# Trial notes: a helical minibinder against the sulfur carrier protein CysO

## The site and the starting template

A tyrosine gives this site its character. It sits on a strand and offers an aromatic ring and a hydroxyl group together, so a binder can both pack on it and hydrogen-bond to it. It belongs to the bacterial sulfur carrier protein CysO, the target of this work. On one side of the tyrosine lies a loop rich in acidic residues; elsewhere the site has a cluster of basic side chains and a strand with a threonine and a leucine.

No binding was measured here: structures and outcomes alike are computed predictions.

Target, CysO: MNVTVSIPTILRPHTGGQKRVSASGDTLGAVISDLEANYSGISERLVDNGKLHRFVNIYVNDEDVRFSGGLDTEIADGDSVTILPAVAGG

Starting binder, a 90-residue minibinder: SNNSGSSRSVERVKEIISKLIKLLKGYFSEEMIITIEEKLEEAETEEELRNAARFIKILAREHLPPSQSFIAAFVMKQVGLIREAIDKIQ

This is the structural model for those sequences.
């Protein structure tokens, strides 16, 4: 499955300044692994010990993935993934 | 160009959403504002506009504290009106 991933400004050093990148995977976890393969270091900002990092929120088609299975959230072709830092760090 | 269905109506809806975003700058984090603005800037279809409006609603629900419930209610009402305006493009 191919998706467009929107990168928050604080993570753009990992993508060379790109605000949107393409990635592939059948689940959010696979998409993040694909991102890491192309943008070294980005996965450790998104995943901590096999779970979504506490200080990031991720939305698939504008739905918060914490309510759809986290890293196991299924990805369809053409889905939109949005990454935001969590408010708690404010 | 004026070729994507009712392009004047799409631009009208974008203006309404943009005004809502400006009001939210005092309540949403800088990163949330940037992300919403980028989604709006790239939106070209009714579906993309609907997604942007829905995202604003989700962020307001998740990120505005209980002490700002008046703002959250205002956002919910404005998003509802925006979605009605989008429905009329069809």
């Amino acid at each position: 499955m191919n998706v467009t991933v929107s990168i928050p400004t604080i993570l753009r050093p990992h993508t060379g300044g790109q605000k949107r990148v393409s990635a592939s995977g059948d689940t959010l976890g696979a998409v993040i692994s694909d991102l890491e393969a192309n943008y070294s270091g980005i996965s450790e900002r998104l995943v901590d010990n096999g779970k979504l990092h506490r200080f990031v929120n991720i939305y698939v088609n504008d739905e918060d993935v914490r309510f759809s299975g986290g890293l196991d959230t299924e990805i369809a072709d053409g889905d939109s993934v949005t990454i935001l830092p969590a408010v708690a760090g404010g | 160009s004026n070729n994507s269905g009712s392009s004047r109506s799409v631009e009208r809806v974008k203006e309404i959403i943009s005004k809502l975003i400006k009001l939210l700058k005092g309540y949403f984090s800088e990163e949330m504002i940037i992300t919403i603005e980028e989604k709006l800037e790239e939106a070209e279809t009714e579906e993309e506009l609907r997604n942007a409006a829905r995202f604003i609603k989700i962020l307001a629900r998740e990120h505005l504290p209980p002490s700002q419930s008046f703002i959250a209610a205002f956002v919910m009402k404005q998003v509802g009106l925006i979605r009605e305006a989008i429905d009329k493009i069809q």

The starting binder met the target with its helices 2 and 3. On helix 2, Glu31 packed on the target's Pro8, Thr9 and Pro85 and hydrogen-bonded to Thr9, while Glu38 and Glu42 formed salt bridges with Arg12 and Arg20. Lys39 paired with Asp62. On helix 3, Phe55 and Leu59 packed on Tyr59, Glu62 and His63 hydrogen-bonded to it, and Arg54 paired with Glu63. This was the first template, the design against which each trial was compared until a better one replaced it.

## Helix 3 against Tyr59

Trial 1 carried His63Ala, on the binder's helix 3. The mutant was predicted to bind more weakly, and the template stayed. His63 had hydrogen-bonded to the target's Tyr59. Alanine has no polar side-chain group to replace that bond, which probably explains the loss, although the mutant's own placement was too uncertain to read contacts from.

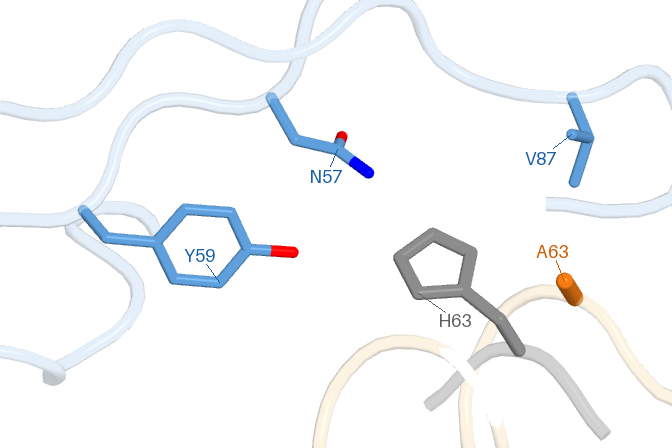
His63Ala, with the old side chain in gray, the new one in orange and the target's Asn57, Tyr59 and Val87 in blue. Here and below, any dashes link polar atoms that lie close in one sampled model; the discussion ignores those that don't recur across predictions.

Trial 2 carried Phe55Tyr, also on helix 3. It was predicted to bind much more weakly, so the template was kept. Phe55 had packed on the target's Tyr59, Asp62, Thr82 and Leu84. Tyrosine keeps the ring and adds a hydroxyl, so that extra polar group was perhaps poorly tolerated in this packed spot. The model gave no reliable placement to confirm it.

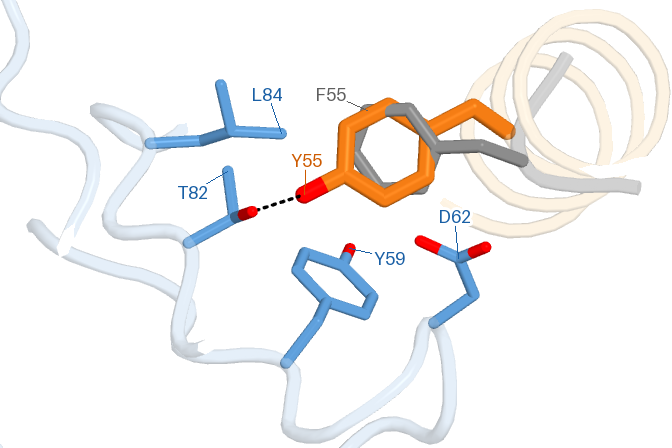
Phe55Tyr beside the target's Tyr59, Asp62, Thr82 and Leu84.

Trial 3 combined Thr35Asn + Phe55Leu + Ile58Val, the first on helix 2 and the others on helix 3. The triple mutant was predicted to bind much more weakly and was set aside. In the template, Thr35 packed on the target's Leu84, Phe55 held its broad packing around Tyr59, and Ile58 only grazed Tyr59, Asp62 and Glu63. Leucine lacks the aromatic ring of Phe55, a likely contributor, but the three mutations were not separated and their new contacts could not be trusted.

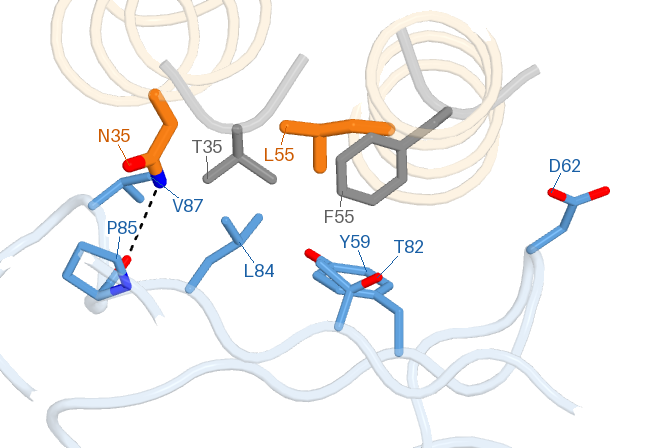
Phe55Leu and Thr35Asn near the target's Tyr59, Asp62, Thr82, Leu84, Pro85 and Val87.

## The Thr9 edge and the charged rim

Trial 4 combined Glu31Ala + Glu42Val on helix 2 with Arg54His on helix 3. It was predicted to bind much more weakly, and the template remained in place. Glu31 had held Thr9 through hydrogen bonds to its backbone and side chain, Glu42 had paired with the target's Arg20, and Arg54 with its Glu63. Alanine and valine can make neither kind of polar contact, so lost pairing is a reasonable inference; which mutation cost most is unknown.

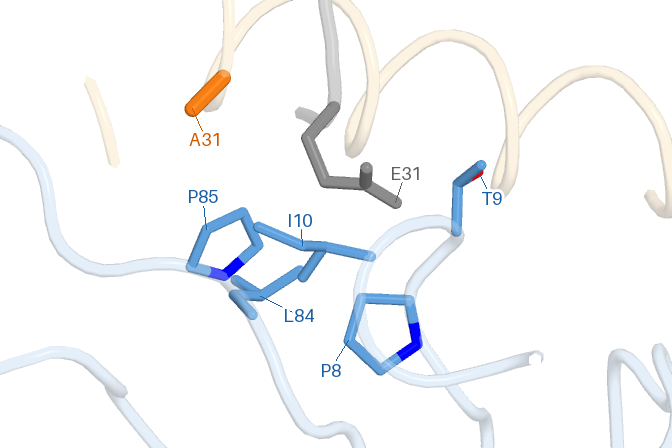
Glu31Ala by the target's Pro8, Thr9, Ile10, Leu84 and Pro85.

Trial 5 carried Glu62Gln, on helix 3. Predicted binding was about the same, and the template was not replaced. Glu62 had hydrogen-bonded to the target's Tyr59 while lying close to Asp64, a like charge. Glutamine kept the Tyr59 bond and added one to Asp64, but His63 lost its own bond to Tyr59. That exchange may be why removing the like charge brought no net gain.

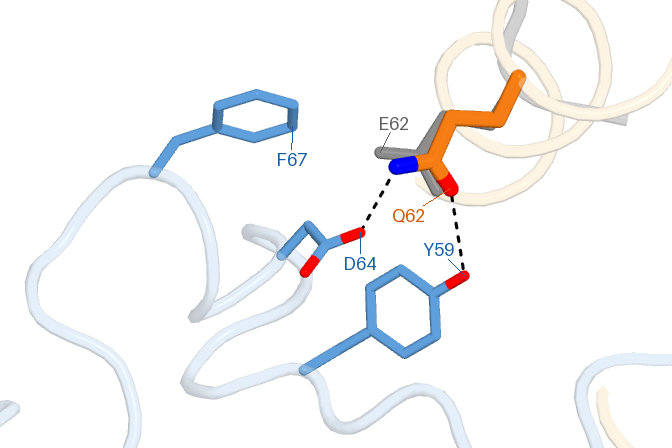
Glu62Gln with the target's Tyr59, Asp64 and Phe67.

Trial 6 combined Glu38Met + Glu42Arg on helix 2 with Ile58Ala on helix 3. The design was predicted to bind much more weakly and was not carried forward. The template's Glu38 had paired with the target's Arg12 and packed on Lys19, while Glu42 had paired with Arg20. Neutral methionine and positive arginine cannot supply those negative charges, a probable factor. No dependable placement emerged, and the smaller residue at 58 may also have mattered.

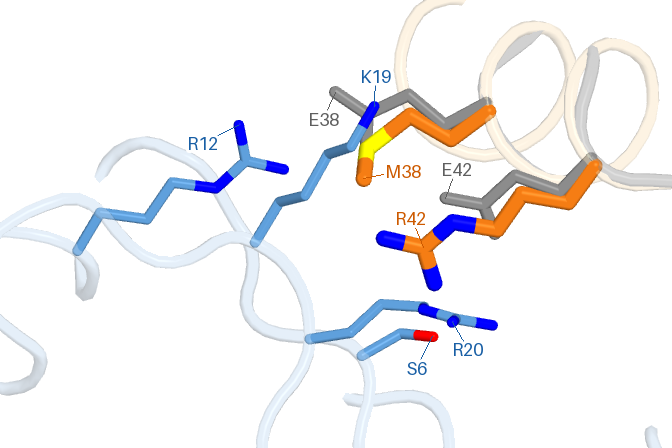
Glu42Arg and Glu38Met, laid onto the template's pose, near the target's Ser6, Arg12, Lys19 and Arg20.

Trial 7 combined Glu31Asp + Glu42Ala on helix 2 with Asn51Arg + Ile58Leu on helix 3. It was predicted to bind more tightly and became the new template. Asp31 kept the Thr9 hydrogen bonds and gained a salt bridge with the target's Arg12. Ala42 made no lasting contact, but Glu38 now paired with Lys19 and Arg20. Arg51, replacing an asparagine that had hardly met Asp62, formed a salt bridge with it and a hydrogen bond to the backbone of Asn61. Leu58 packed on Tyr59. The new charge pairs probably helped, but the trial cannot divide the gain among its four mutations.

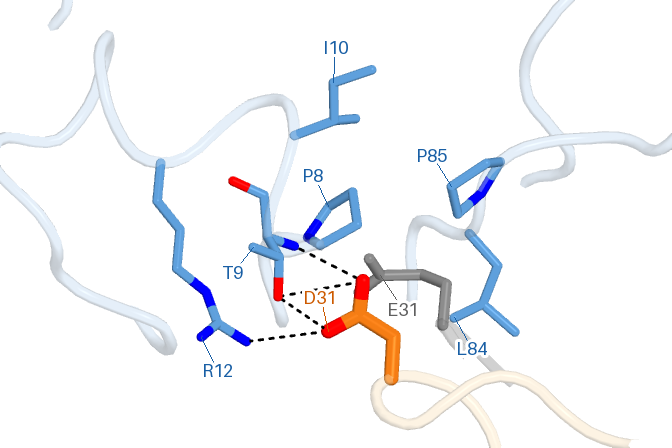
Glu31Asp with the target's Pro8, Thr9, Ile10, Arg12, Leu84 and Pro85.

Trial 8 combined Glu38Ser on helix 2 with Arg54Glu + Phe55Lys + His63Met on helix 3. It was predicted to bind much more weakly, leaving the template from trial 7 in force. There, Glu38 paired with the target's Lys19 and Arg20, Arg54 with Glu63, Phe55 packed on Tyr59 and Asp62, and His63 hydrogen-bonded to Asn57 and Tyr59. Glutamate at 54 would set two negative charges against each other at Glu63, one likely penalty among several that cannot be separated.

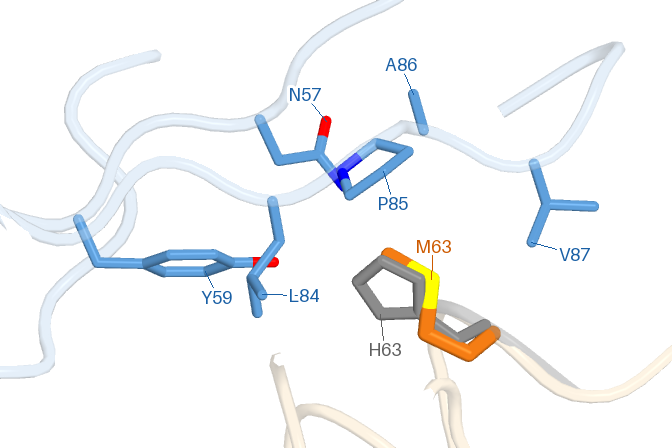
His63Met, laid onto the template's pose, by the target's Asn57, Tyr59, Leu84, Pro85, Ala86 and Val87.

## The basic patch: Arg12, Lys19 and Arg20

Trial 9 carried Ile34Glu alone, on helix 2. It was predicted to bind more tightly and became the template. Ile34 had made only slight contact with the target's Lys19, whereas Glu34 formed salt bridges with both Lys19 and Arg12. A negative side chain facing two positive ones is the likely reason.

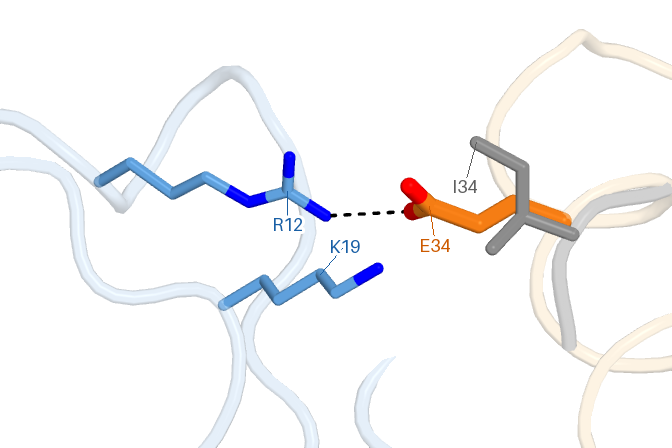
Ile34Glu beside the target's Arg12 and Lys19.

Trial 10 combined Asp31Glu + Lys39Glu on helix 2 with Glu62Leu on helix 3. The prediction was much weaker binding, and the template held. Asp31 had gripped Thr9 and Arg12, Lys39 had paired with the target's Asp62, and Glu62 had hydrogen-bonded to Tyr59. Glutamate at 39 would face Asp62 with a like charge, a plausible cost. The starting binder already had glutamate at 31, so that residue alone is not an obvious culprit.

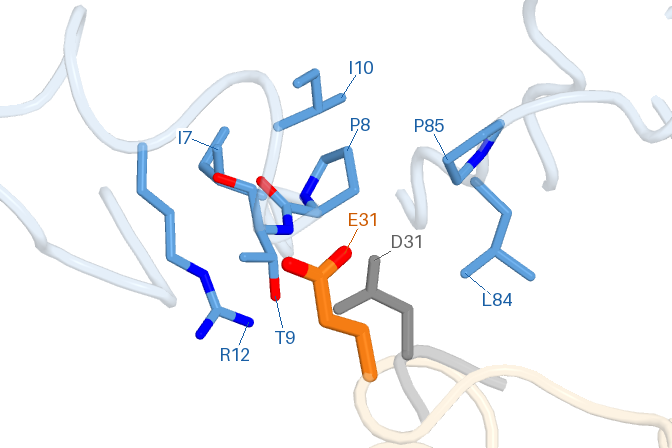
Asp31Glu, laid onto the template's pose, near the target's Ile7, Pro8, Thr9, Ile10, Arg12, Leu84 and Pro85.

Trial 11 combined Glu34Arg + Glu38Ser on helix 2 with His63Asp on helix 3. It was predicted to bind much more weakly, so the template did not change. Glu34 had paired with the target's Arg12 and Lys19, Glu38 with Lys19 and Arg20, and His63 had hydrogen-bonded to Asn57 and Tyr59. Arginine at 34 would bring a positive charge to a positive patch, probably part of the damage, though the mutations were not tested apart.

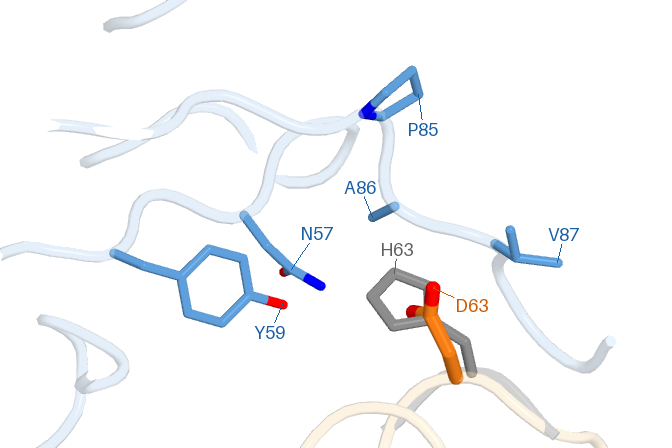
His63Asp, laid onto the template's pose, with the target's Asn57, Tyr59, Pro85, Ala86 and Val87.

Trial 12 carried Glu38Lys alone, on helix 2. It was predicted to bind much more weakly, and the template was retained. Glu38 had formed salt bridges with the target's Lys19 and Arg20. Lys38 still packed on Arg20, but with like charges close together. Here the charge reversal stood by itself, making repulsion and the lost pairs the natural inference.

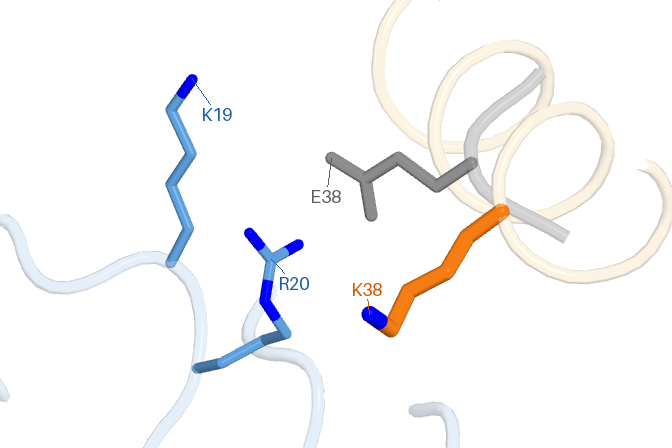
Glu38Lys beside the target's Lys19 and Arg20.

## Phe55 beside Tyr59 and Asp62

Trial 13 carried Phe55Glu alone, on helix 3. It was predicted to bind much more weakly and was dropped in favor of the template. Phe55 had packed on the target's Tyr59 and Asp62. Glutamate removes the ring and puts a negative charge near Asp62, which is likely to be unfavorable; its placement was not resolved with any certainty.

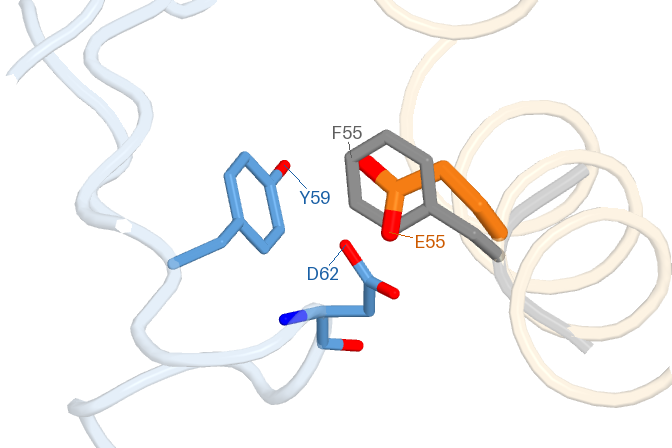
Phe55Glu, laid onto the template's pose, by the target's Tyr59 and Asp62.

Trial 14 carried Phe55Asn, at the same position. Again the mutant was predicted to bind much more weakly, and the template was unchanged. The same packing on Tyr59 and Asp62 was at stake. Asparagine is uncharged, so charge alone does not account for the sensitivity here; loss of the large aromatic side chain is the simpler inference, though no trustworthy contacts were available.

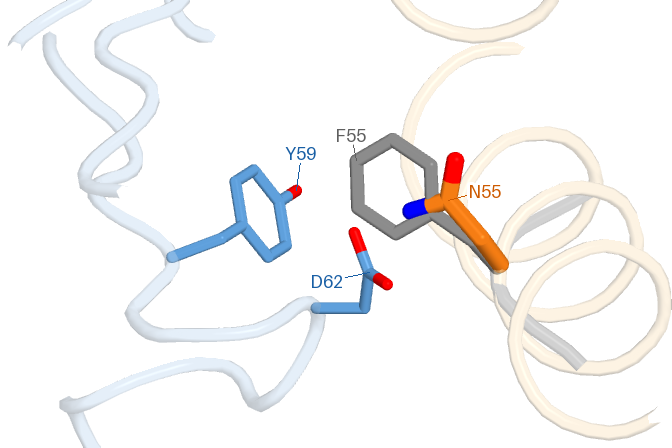
Phe55Asn near the target's Tyr59 and Asp62.

## The Thr82 and Leu84 strand

Trial 15 carried Thr35Val alone, on helix 2. It was predicted to bind more tightly and became the template. Thr35 had touched the target's Thr82 and Leu84 only lightly, while Val35 packed on Thr82. Exchanging a hydroxyl for a methyl group probably suited this packing surface better.

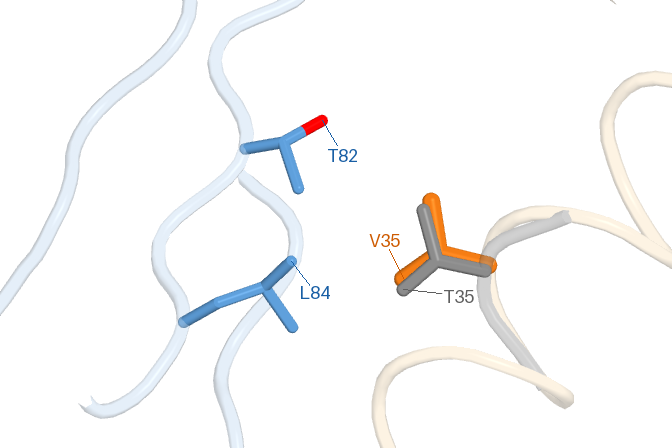
Thr35Val with the target's Thr82 and Leu84.

Trial 16 carried Val35Leu, at that same position. Predicted binding was about the same, and valine stayed in the template. Leu35 packed on both Thr82 and Leu84, and His63 also came to pack on Leu84, but the binder's Leu59 lost its packing there. The larger side chain seems to have redistributed contacts without a clear net benefit.

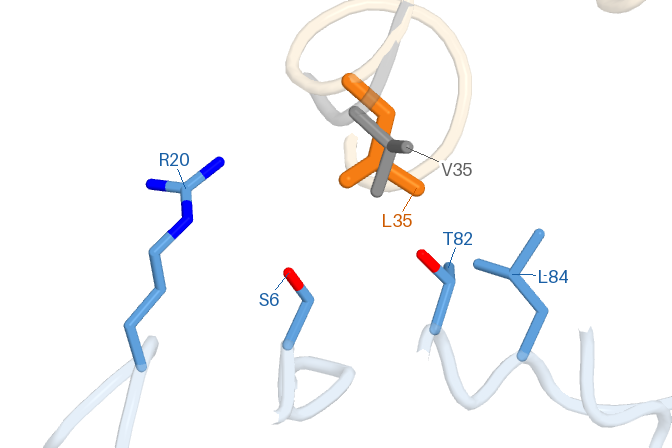
Val35Leu near the target's Ser6, Arg20, Thr82 and Leu84.

## Position 38 again, and residues outside the interface

Trial 17 combined Glu38Asp on helix 2 with Gly80Ala + Arg83Lys on the binder's helix 4. It was predicted to bind about as well as the template, which was kept. Glu38 had paired with the target's Lys19; Asp38 paired with Lys19 and Arg20. Positions 80 and 83 made no lasting target contact before or after. Aspartate preserves the negative charge, which may explain why so little changed.

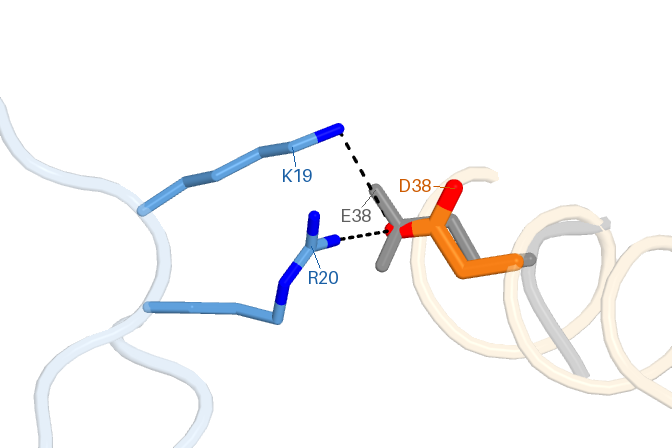
Glu38Asp beside the target's Lys19 and Arg20.

Trial 18 combined Ser9Gly on helix 1, Gly26Pro in a loop and Ala52Ile on helix 3. It was predicted to bind more tightly and became the template. None of the three positions had lasting target contact, before or after. Elsewhere, Lys39 gained a hydrogen bond to the target's Ser80 and Leu59 lost its packing on Leu84. These small shifts do not clearly explain the gain, and the mutations were not tested separately.

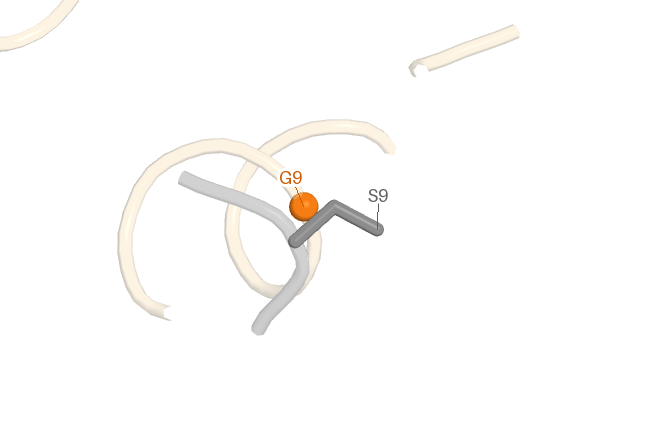
Ser9Gly, at a position with no target residue close enough to be drawn.

## The finished interface

The design from trial 18 was the overall best, predicted to bind far more tightly than the starting binder. It carried Ser9Gly + Gly26Pro + Glu31Asp + Ile34Glu + Thr35Val + Glu42Ala + Asn51Arg + Ala52Ile + Ile58Leu.

Final binder: SNNSGSSRGVERVKEIISKLIKLLKPYFSEDMIEVIEEKLEAAETEEELRRIARFIKLLAREHLPPSQSFIAAFVMKQVGLIREAIDKIQ

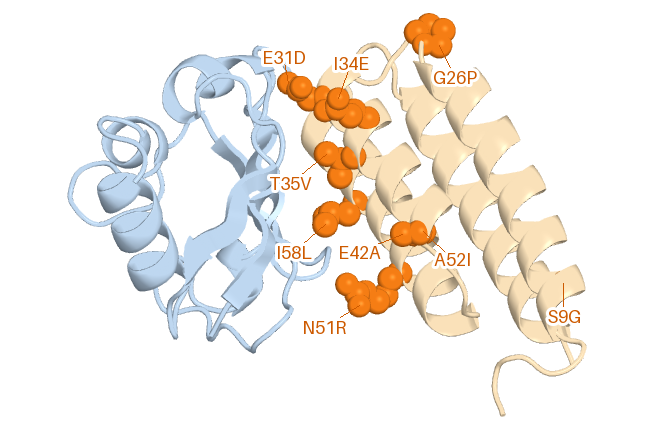
The whole final complex, with the target in pale blue, the binder in pale orange and the side chains that differ from the start as orange spheres.

## What this target wants from a binder

The predictions favor phenylalanine at binder position 55, against the target's Tyr59 and Asp62. Tyrosine, glutamate and asparagine each failed there alone, and leucine and lysine failed in combinations. Nearby, leucine at 58 and 59 packs on Tyr59, though the change to Leu58 was never isolated. Histidine at 63 is favored over alanine; methionine and aspartate appeared only in losing combinations. Position 62 accepts glutamate or glutamine, both able to hydrogen-bond to Tyr59.

Against the target's Arg12, Lys19 and Arg20, the predictions favor acidic side chains. Glutamate at 34 has the support of a single mutation. At 38, glutamate or aspartate is suitable and lysine should be avoided. Aspartate at 31 holds Thr9 and Arg12, but its advantage over glutamate remains unproven. Position 42 need not be acidic, since alanine was carried in an improved design.

The acidic loop calls for the opposite charge: lysine at 39, arginine at 51 and arginine at 54, facing Asp62 and Glu63. The evidence for these three comes only from combined mutations. At 35, facing Thr82, valine is favored over threonine, and leucine does about as well. Residues outside the interface can matter too, as trial 18 suggests, but contacts alone do not say why.